A tryptophan, carried on a loop beside a patch of β-strands, is the most distinctive residue of this site on the bleomycin resistance protein from Rhodobacterales. The strands present isoleucines and phenylalanines alongside a glutamate and an arginine, while the loops add aspartates.

Target sequence: MTLEYLNATPVLRVSDYQRAKAFYMDVLGFKQINEAGDPVPGFGIFEAGSARVFLHSWDGAEAAYDGWRGYFYVPDMDGMIAHLQAKGLPFKGPEDTFYGMREIEVTDPDGNVLCFGRDVEP

Starting minibinder, 92 residues: GEEEERRHRKQIGLLTANFFLTLEAAPDADEEEVEAILDRYFDRLEALLAEGITEADRESLIASARQLLGRQFPEIADALVDRVLEERAAAQ

Co-folded model of the target and the binder:
């Protein structure tokens, strides 16, 4: 028997749910699928194409960590870079890595570092 | 207190995530299967009510069920939620 999984979902801790929601929706282009908690929501499900993240504030922001909280394979790296530049959002990169990926790193308002990448053209 | 309140917020989020993932794993479910999934969700919701989540949280969780079911099974979602809630209320 070969183990298979349907998907994997980064679960990201944030200190201010509404601020994080706005960042993922307005800057990174995610759509909100659902959120929970009333009167003050503190959990949400967000998708962009086939990518998905859960955001939650019930534990506050994650401890500082300069590594990746998620890696996203994107269809159009140059287009994403132009989008972020037009928004004035700082990001690290682009970098063409030794393993053949063009990558940027975006840090959300709570310090979660996300890497976005696409194959360097042959 | 603050620890218990935080635990309830986590439980609410996890219940919602579980419902979402369960529906995603059952794209071809028939109405009977969807009803069973929804019934289990409400069983878990009632367990959380017994642990002290608020009526506002209950209302939010019902709204989430409508939204998540409506995303995947739009033809039956609201009617099914209404029917199951009525049946559960009558059984009390």
């Amino acid at each position: 028997m070969t183990l298979e999984y349907l998907n994997a979902t980064p679960v990201l801790r944030v200190s201010d749910y509404q601020r994080a929601k706005a960042f993922y929706m307005d800057v990174l282009g995610f759509k909100q699928i659902n959120e929970a908690g009333d009167p003050v929501p503190g959990f949400g499900i967000f998708e962009a194409g086939s990518a998905r993240v859960f955001l939650h504030s019930w534990d506050g922001a994650e401890a500082a960590y300069d590594g990746w909280r998620g890696y996203f394979y994107v269809p159009d790296m140059d287009g994403m870079i132009a989008h972020l530049q037009a928004k004035g959002l700082p990001f690290k990169g682009p970098e063409d890595t030794f393993y053949g990926m063009r990558e940027i790193e975006v840090t959300d308002p709570d310090g979660n570092v996300l890497c976005f990448g696409r194959d360097v053209e042959p | 207190g603050e620890e218990e309140e935080r635990r309830h917020r986590k439980q609410i989020g996890l219940l919602t995530a579980n419902f979402f993932l369960t529906l995603e794993a059952a794209p071809d479910a028939d109405e009977e299967e969807v009803e069973a999934i929804l019934d289990r969700y409400f069983d878990r919701l009632e367990a959380l009510l017994a642990e002290g989540i608020t009526e506002a949280d209950r209302e939010s969780l019902i709204a989430s069920a409508r939204q998540l079911l409506g995303r995947q099974f739009p033809e039956i979602a609201d009617a099914l939620v209404d029917r199951v809630l009525e049946e559960r209320a009558a059984a009390q």

All structures and binding outcomes here were computed, and none was checked by experiment. Each variant was built on the best design so far, called the working design, and all substitutions were in the binder.

The first variant was G13S+A17F+Q67R. In helix 1, Gly13 grazed target Phe43 and Trp58, and Ala17 lay against target Phe43 and Phe54. In helix 3, Gln67 hydrogen-bonded to target Asn34 and the Ile33 backbone. The combination was predicted to hinder binding. No reliable pose emerged, perhaps because larger side chains crowded the target's aromatic rings.

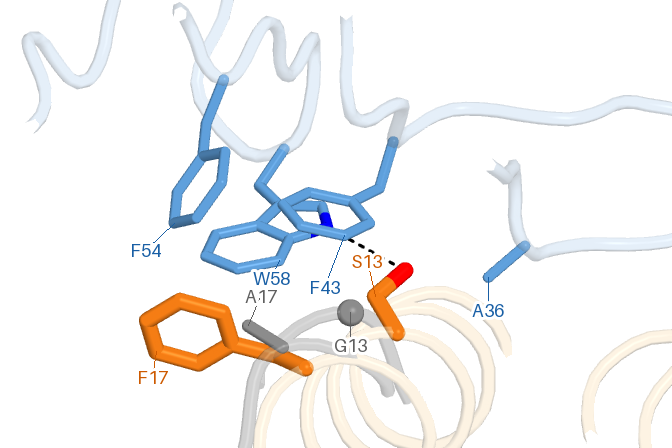
A17F and G13S, with old side chains gray and new ones orange, beside target Ala36, Phe43, Phe54 and Trp58 in blue. The close-ups each come from a single predicted structure, whose polar contacts are dashed; only those that persist from model to model count as bonds in the text.

L14R+R71I replaced a helix 1 leucine resting on target Trp58 and a helix 3 arginine that touched target Ile33 and paired with Glu47. Weaker binding was expected than for the working design. The binder's placement became uncertain, and either the missing salt bridge or the loss of the leucine could have been responsible.

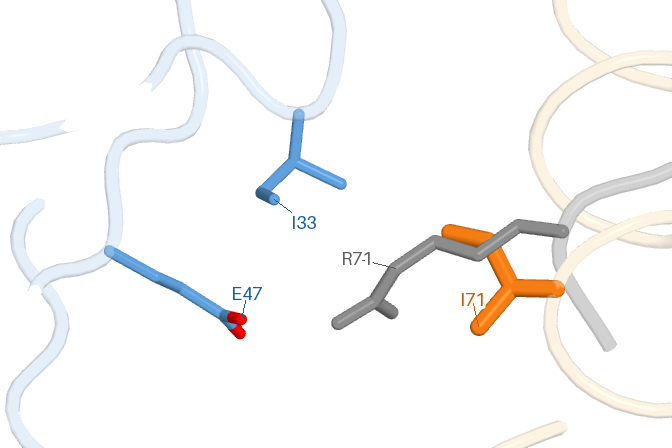
R71I beside target Ile33 and Glu47.

A56G+D57L altered a loop alanine lying against target Asp38 and a helix 3 aspartate that brushed target Gly37 and Asp38. Of the two designs, the variant was the better predicted binder, and it was carried forward. Gly56 made no steady contact, but binder Leu57 and Ile12 now packed against Asp38 and Thr54 hydrogen-bonded to it. At target Trp58, binder Arg6 gained a backbone hydrogen bond while Leu14 lost contact. Removing a carboxylate near Asp38 plausibly relieved repulsion.

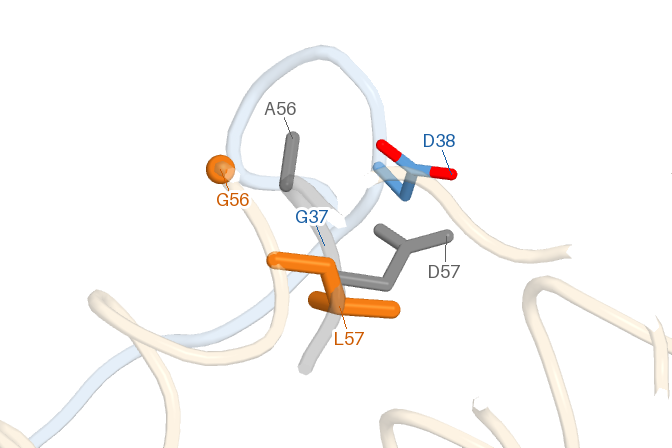
D57L and A56G beside target Gly37 and Asp38.

R6L+F20V changed two helix 1 residues. Arg6 contacted target Trp58 and Asp59, while Phe20 covered target Ile33, Ile45, Arg52 and Phe54. Adding the pair was expected to make binding much weaker. No convincing complex formed, possibly because valine could not span the strand patch and leucine could not replace arginine's hydrogen bond.

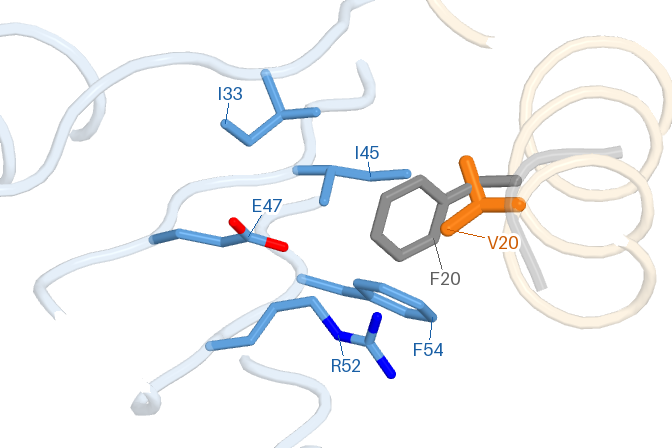
F20V beside target Ile33, Ile45, Glu47, Arg52 and Phe54.

Next came R9E+L57F+L68V. Arg9 in helix 1 skimmed target Asp38 and Trp58, Leu57 met Asp38, and Leu68 in helix 3 rested on target Asn34. Relative to the working design, this variant was predicted to bind worse. Phe57 reached target Gly37 as well, Val68 kept its contact, and the Glu9 backbone bonded to Trp58. However, binder Ile12 left Asp38 and Gln67 lost its bond to Asn34. A new negative charge near Asp38 may also have been costly.

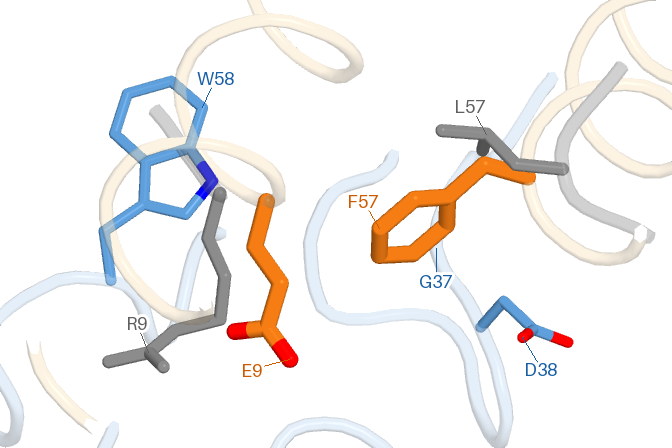
L57F and R9E beside target Gly37, Asp38 and Trp58.

T54E+L57D exchanged two partners of target Asp38, the hydrogen-bonding loop threonine and the packing leucine. Modelled binding afterwards was weaker. Asp57 bonded to the Asp38 backbone, but Glu54 found no steady partner and several helix 1 contacts fell away. The acidic loop again seemed a poor neighbour for carboxylates.

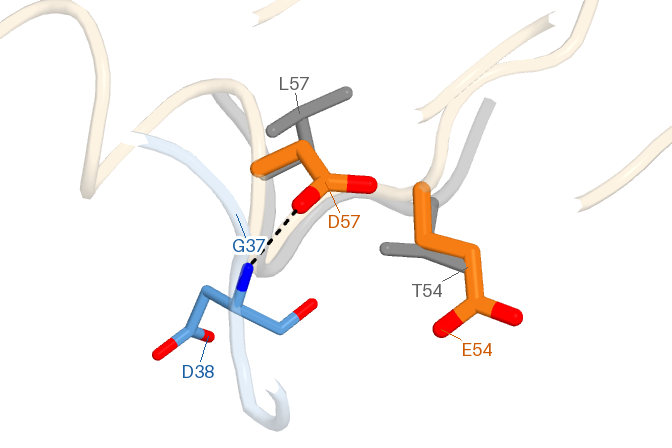
L57D and T54E beside target Gly37 and Asp38.

R6G+E24L replaced the arginine at target Trp58 and Asp59, along with a helix 1 glutamate that hydrogen-bonded to target Asn7 and formed a salt bridge with Arg52. The pair was predicted to hinder binding severely. The pose was unresolved, perhaps because polar anchors had gone from both ends of the helix.

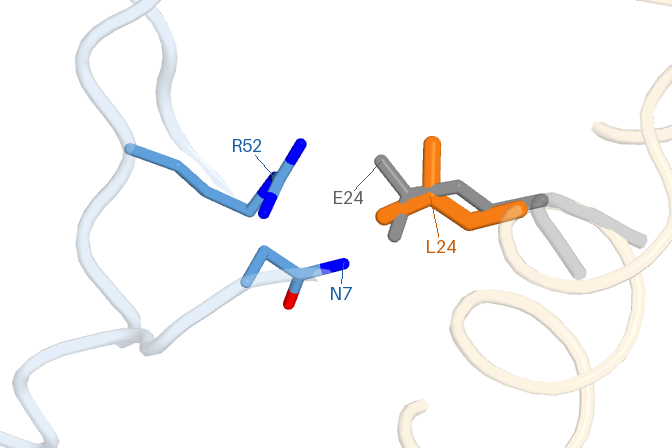
E24L beside target Asn7 and Arg52.

I12F+E24D enlarged the helix 1 residue lying along target Ala36, Gly37 and Asp38, and shortened the partner of target Asn7 and Arg52. The variant was expected to bind far more weakly than the working design, and it had no dependable pose. The ring may have crowded the loop, or aspartate may have fallen short of Arg52 despite keeping the charge.

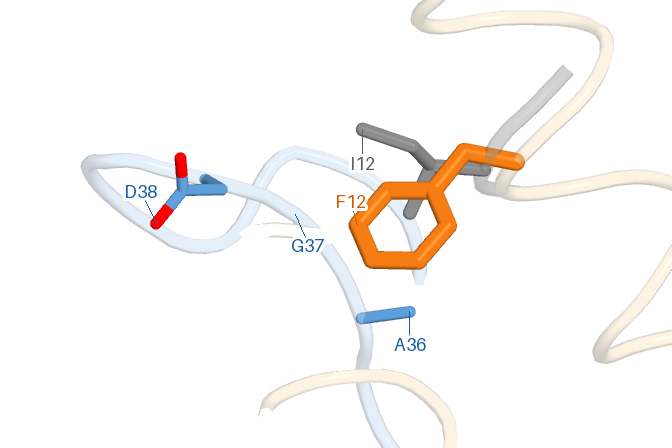
I12F beside target Ala36, Gly37 and Asp38.

K10R+E24L+A25E lay entirely within helix 1. Lys10 leaned on target Trp58, Glu24 held target Asn7 and Arg52, and Ala25 just reached target Leu6. Of the two designs, the working design was by far the better predicted binder. The variant could not be placed reliably, and the loss of Glu24's charge was again a suspect.

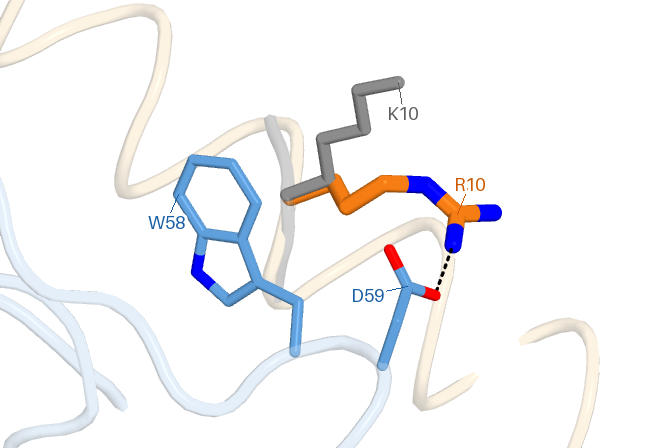
K10R beside target Trp58 and Asp59.

R9E+L21F reversed the charge at the fringe of target Asp38 and Trp58, and enlarged a helix 1 leucine touching target Phe54. These substitutions were predicted to make binding much weaker. With no trustworthy pose, repulsion from Asp38 and crowding at Phe54 remained only guesses.

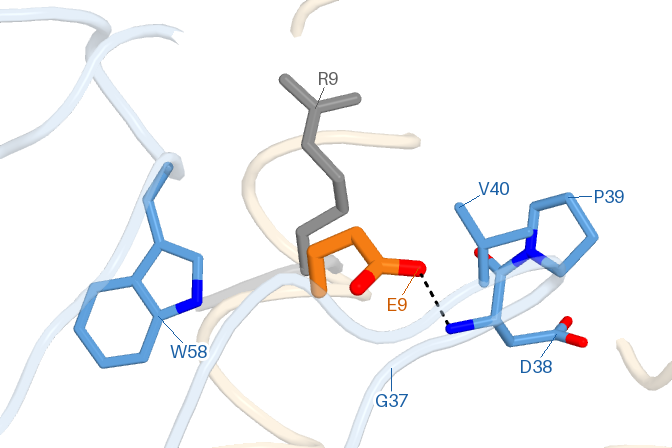
R9E beside target Gly37, Asp38, Pro39, Val40 and Trp58.

F20H+E24K+A25G changed the ring on the hydrophobic strand patch, the glutamate paired with target Arg52 and the alanine near target Leu6. Relative to the working design, predicted binding was far worse. No clear binding mode appeared. Lysine probably repelled Arg52, while histidine offered less hydrophobic surface and glycine may have loosened the helix.

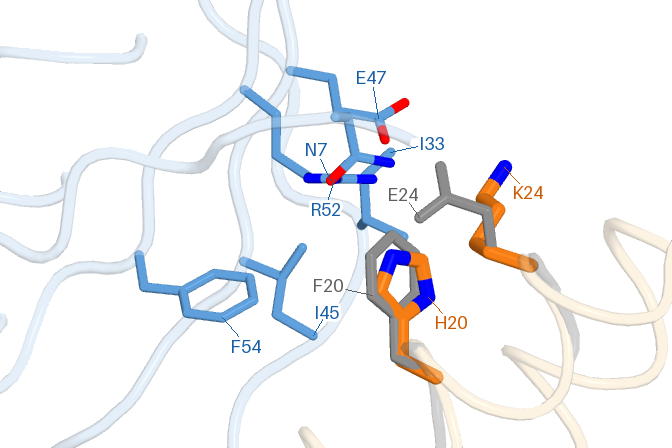
F20H and E24K, overlaid on the working design's pose, beside target Asn7, Ile33, Ile45, Glu47, Arg52 and Phe54.

R6K+L21K+R71Y involved Arg6 at target Trp58 and Asp59, Leu21 at target Phe54, and Arg71 at target Ile33 and Glu47. Computed binding afterwards was much weaker. The complex was too uncertain to interpret, although burying a lysine against Phe54 was a plausible penalty.

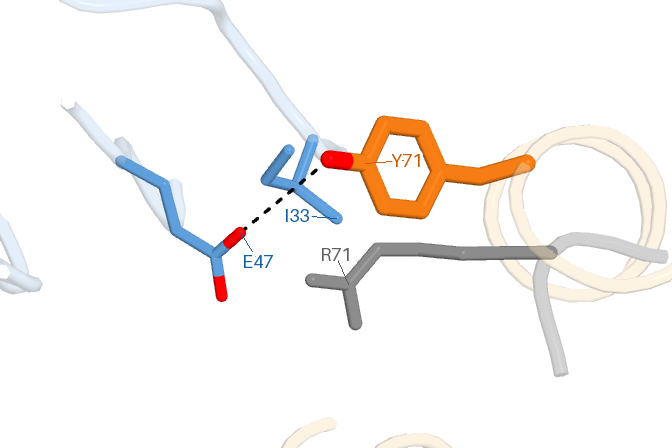
R71Y beside target Ile33 and Glu47.

R9N+T16V replaced the arginine that skimmed target Asp38 and Trp58 and a helix 1 threonine lying on target Ala36 and Phe43. The pair was predicted to help binding greatly, and this became the working design. Asn9 hydrogen-bonded to the Asp38 backbone and, through its own backbone, to Trp58. Val16 sat against target Asn34 and Ala36, and binder Leu14 returned to Trp58. The short amide probably fitted between the loops, and valine may have avoided burying a hydroxyl, but their contributions could not be separated.

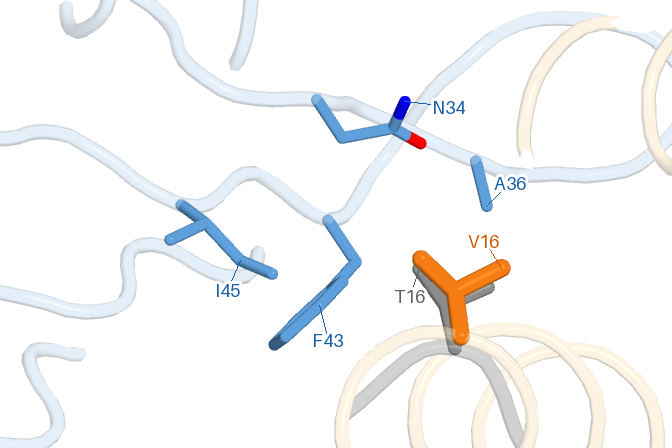
T16V beside target Asn34, Ala36, Phe43 and Ile45.

R6H+R71Y exchanged the arginines then forming salt bridges with target Asp59 and Glu47, respectively. The variant was expected to show weaker binding than the working design. His6 still hydrogen-bonded to Asp59 and Tyr71 to Glu47, which suggested that neutral hydrogen bonds did not fully replace charge pairs.

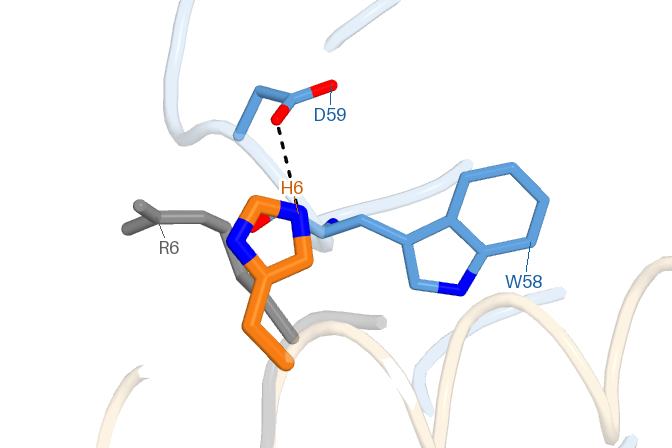
R6H beside target Trp58 and Asp59.

I12V+S64D altered the isoleucine against target Ala36 and Gly37 and a helix 3 serine hydrogen-bonded to target Asn34. Between the two designs, the prediction strongly favored the working design. The variant lacked a credible pose, possibly reflecting thinner packing on the loop or an unpaired charge beside Asn34.

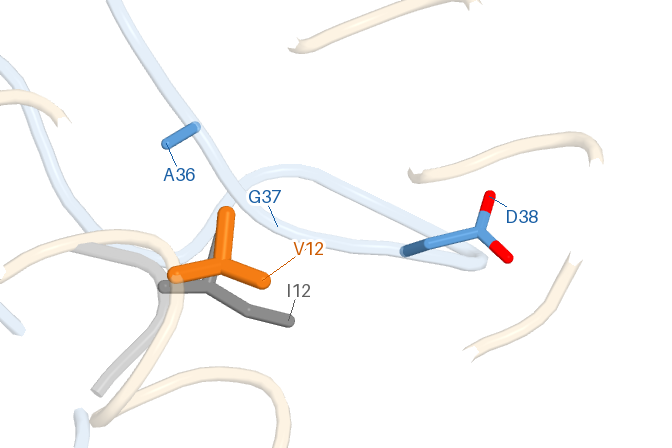
I12V beside target Ala36, Gly37 and Asp38.

H8T+F20V+L68N followed. His8 in helix 1 hydrogen-bonded to target Asp38, Phe20 covered target Ile33, Ile45 and Arg52, and Leu68 touched target Asn34. Adding these substitutions was expected to weaken binding sharply. No settled arrangement emerged, as with the earlier F20V variant, consistent with a need for a large ring there.

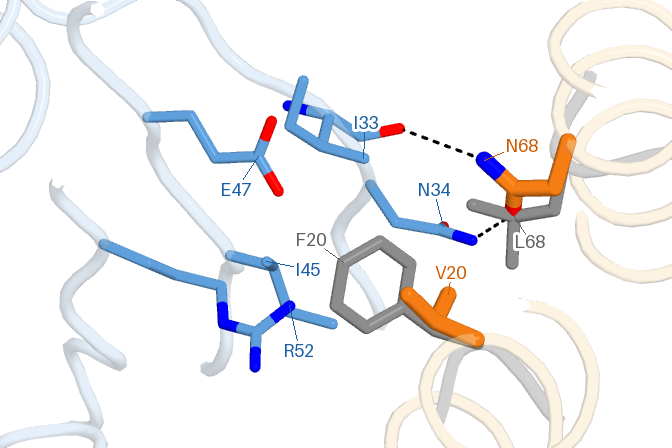
F20V and L68N beside target Ile33, Asn34, Ile45, Glu47 and Arg52.

E5R+F20Y+Q67T changed that same phenylalanine, a helix 1 glutamate with no steady contact, and the glutamine bonded to target Ile33 and Asn34. Relative to the working design, it was predicted to bind better, and it was kept. Tyr20 packed across target Ile33, Ile45 and Phe54 and hydrogen-bonded to Glu47 and Arg52. Arg5 found no steady partner and Thr67 scarcely reached the target, so the new hydroxyl at position 20 was the likeliest cause, though it was never tested alone.

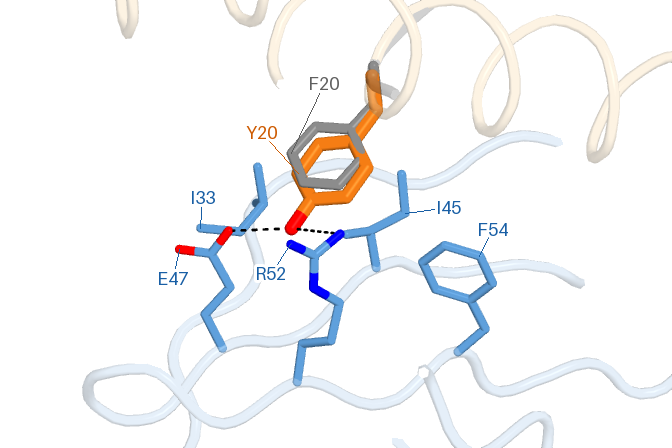
F20Y beside target Ile33, Ile45, Glu47, Arg52 and Phe54.

K10L+E24M replaced the lysine on target Trp58 and the glutamate paired with target Arg52. Predicted binding afterwards was much weaker. Both new side chains packed against the same partners, but the salt bridge was gone and binder Leu14 slipped off Trp58. Hydrophobic contact apparently could not make up for those losses.

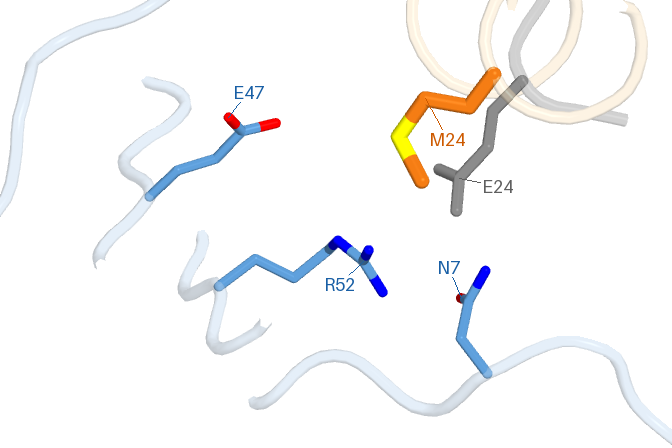
E24M beside target Asn7, Glu47 and Arg52.

The best design overall carried E5R+R9N+T16V+F20Y+A56G+D57L+Q67T. Its interface was modelled with confidence, and it was predicted to bind far better than the starting design.

Final sequence: GEEERRRHNKQIGLLVANFYLTLEAAPDADEEEVEAILDRYFDRLEALLAEGITEGLRESLIASARTLLGRQFPEIADALVDRVLEERAAAQ

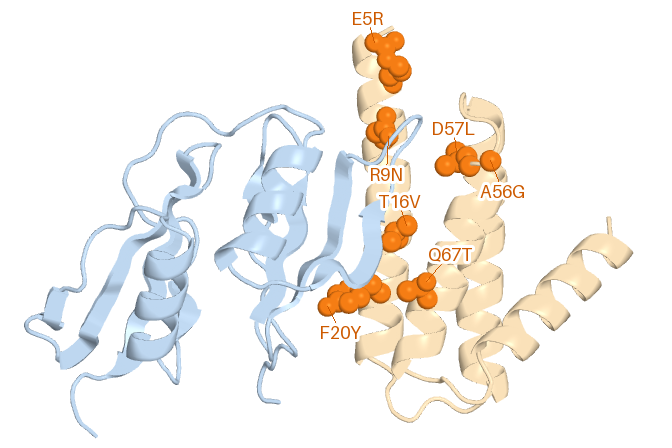
The final complex, with the target pale blue, the binder pale orange and side chains that differ from the start as orange spheres.

Since substitutions always came in groups, preferences at single positions remained inferences. Over the target's strands, the predictions favored a large aromatic at binder position 20, preferably tyrosine, whose ring covered hydrophobic residues while its hydroxyl reached charged ones. Nonpolar Val16, Ala17 and Leu21 flanked it, and Ser64 and Leu68 met target Asn34. They also favored salt bridges from binder Arg6, Glu24 and Arg71 to target Asp59, Arg52 and Glu47, respectively, with binder Lys10 and Leu14 against target Trp58. The target's Asp38 loop was best served by hydrogen bonds from binder His8, Asn9 and Thr54 and aliphatic packing from Ile12 and Leu57. The predictions disfavored variants that put carboxylates near that loop, phenylalanine at positions 12, 17 or 21, or a smaller residue at position 20, as well as every variant that replaced a salt-bridging residue.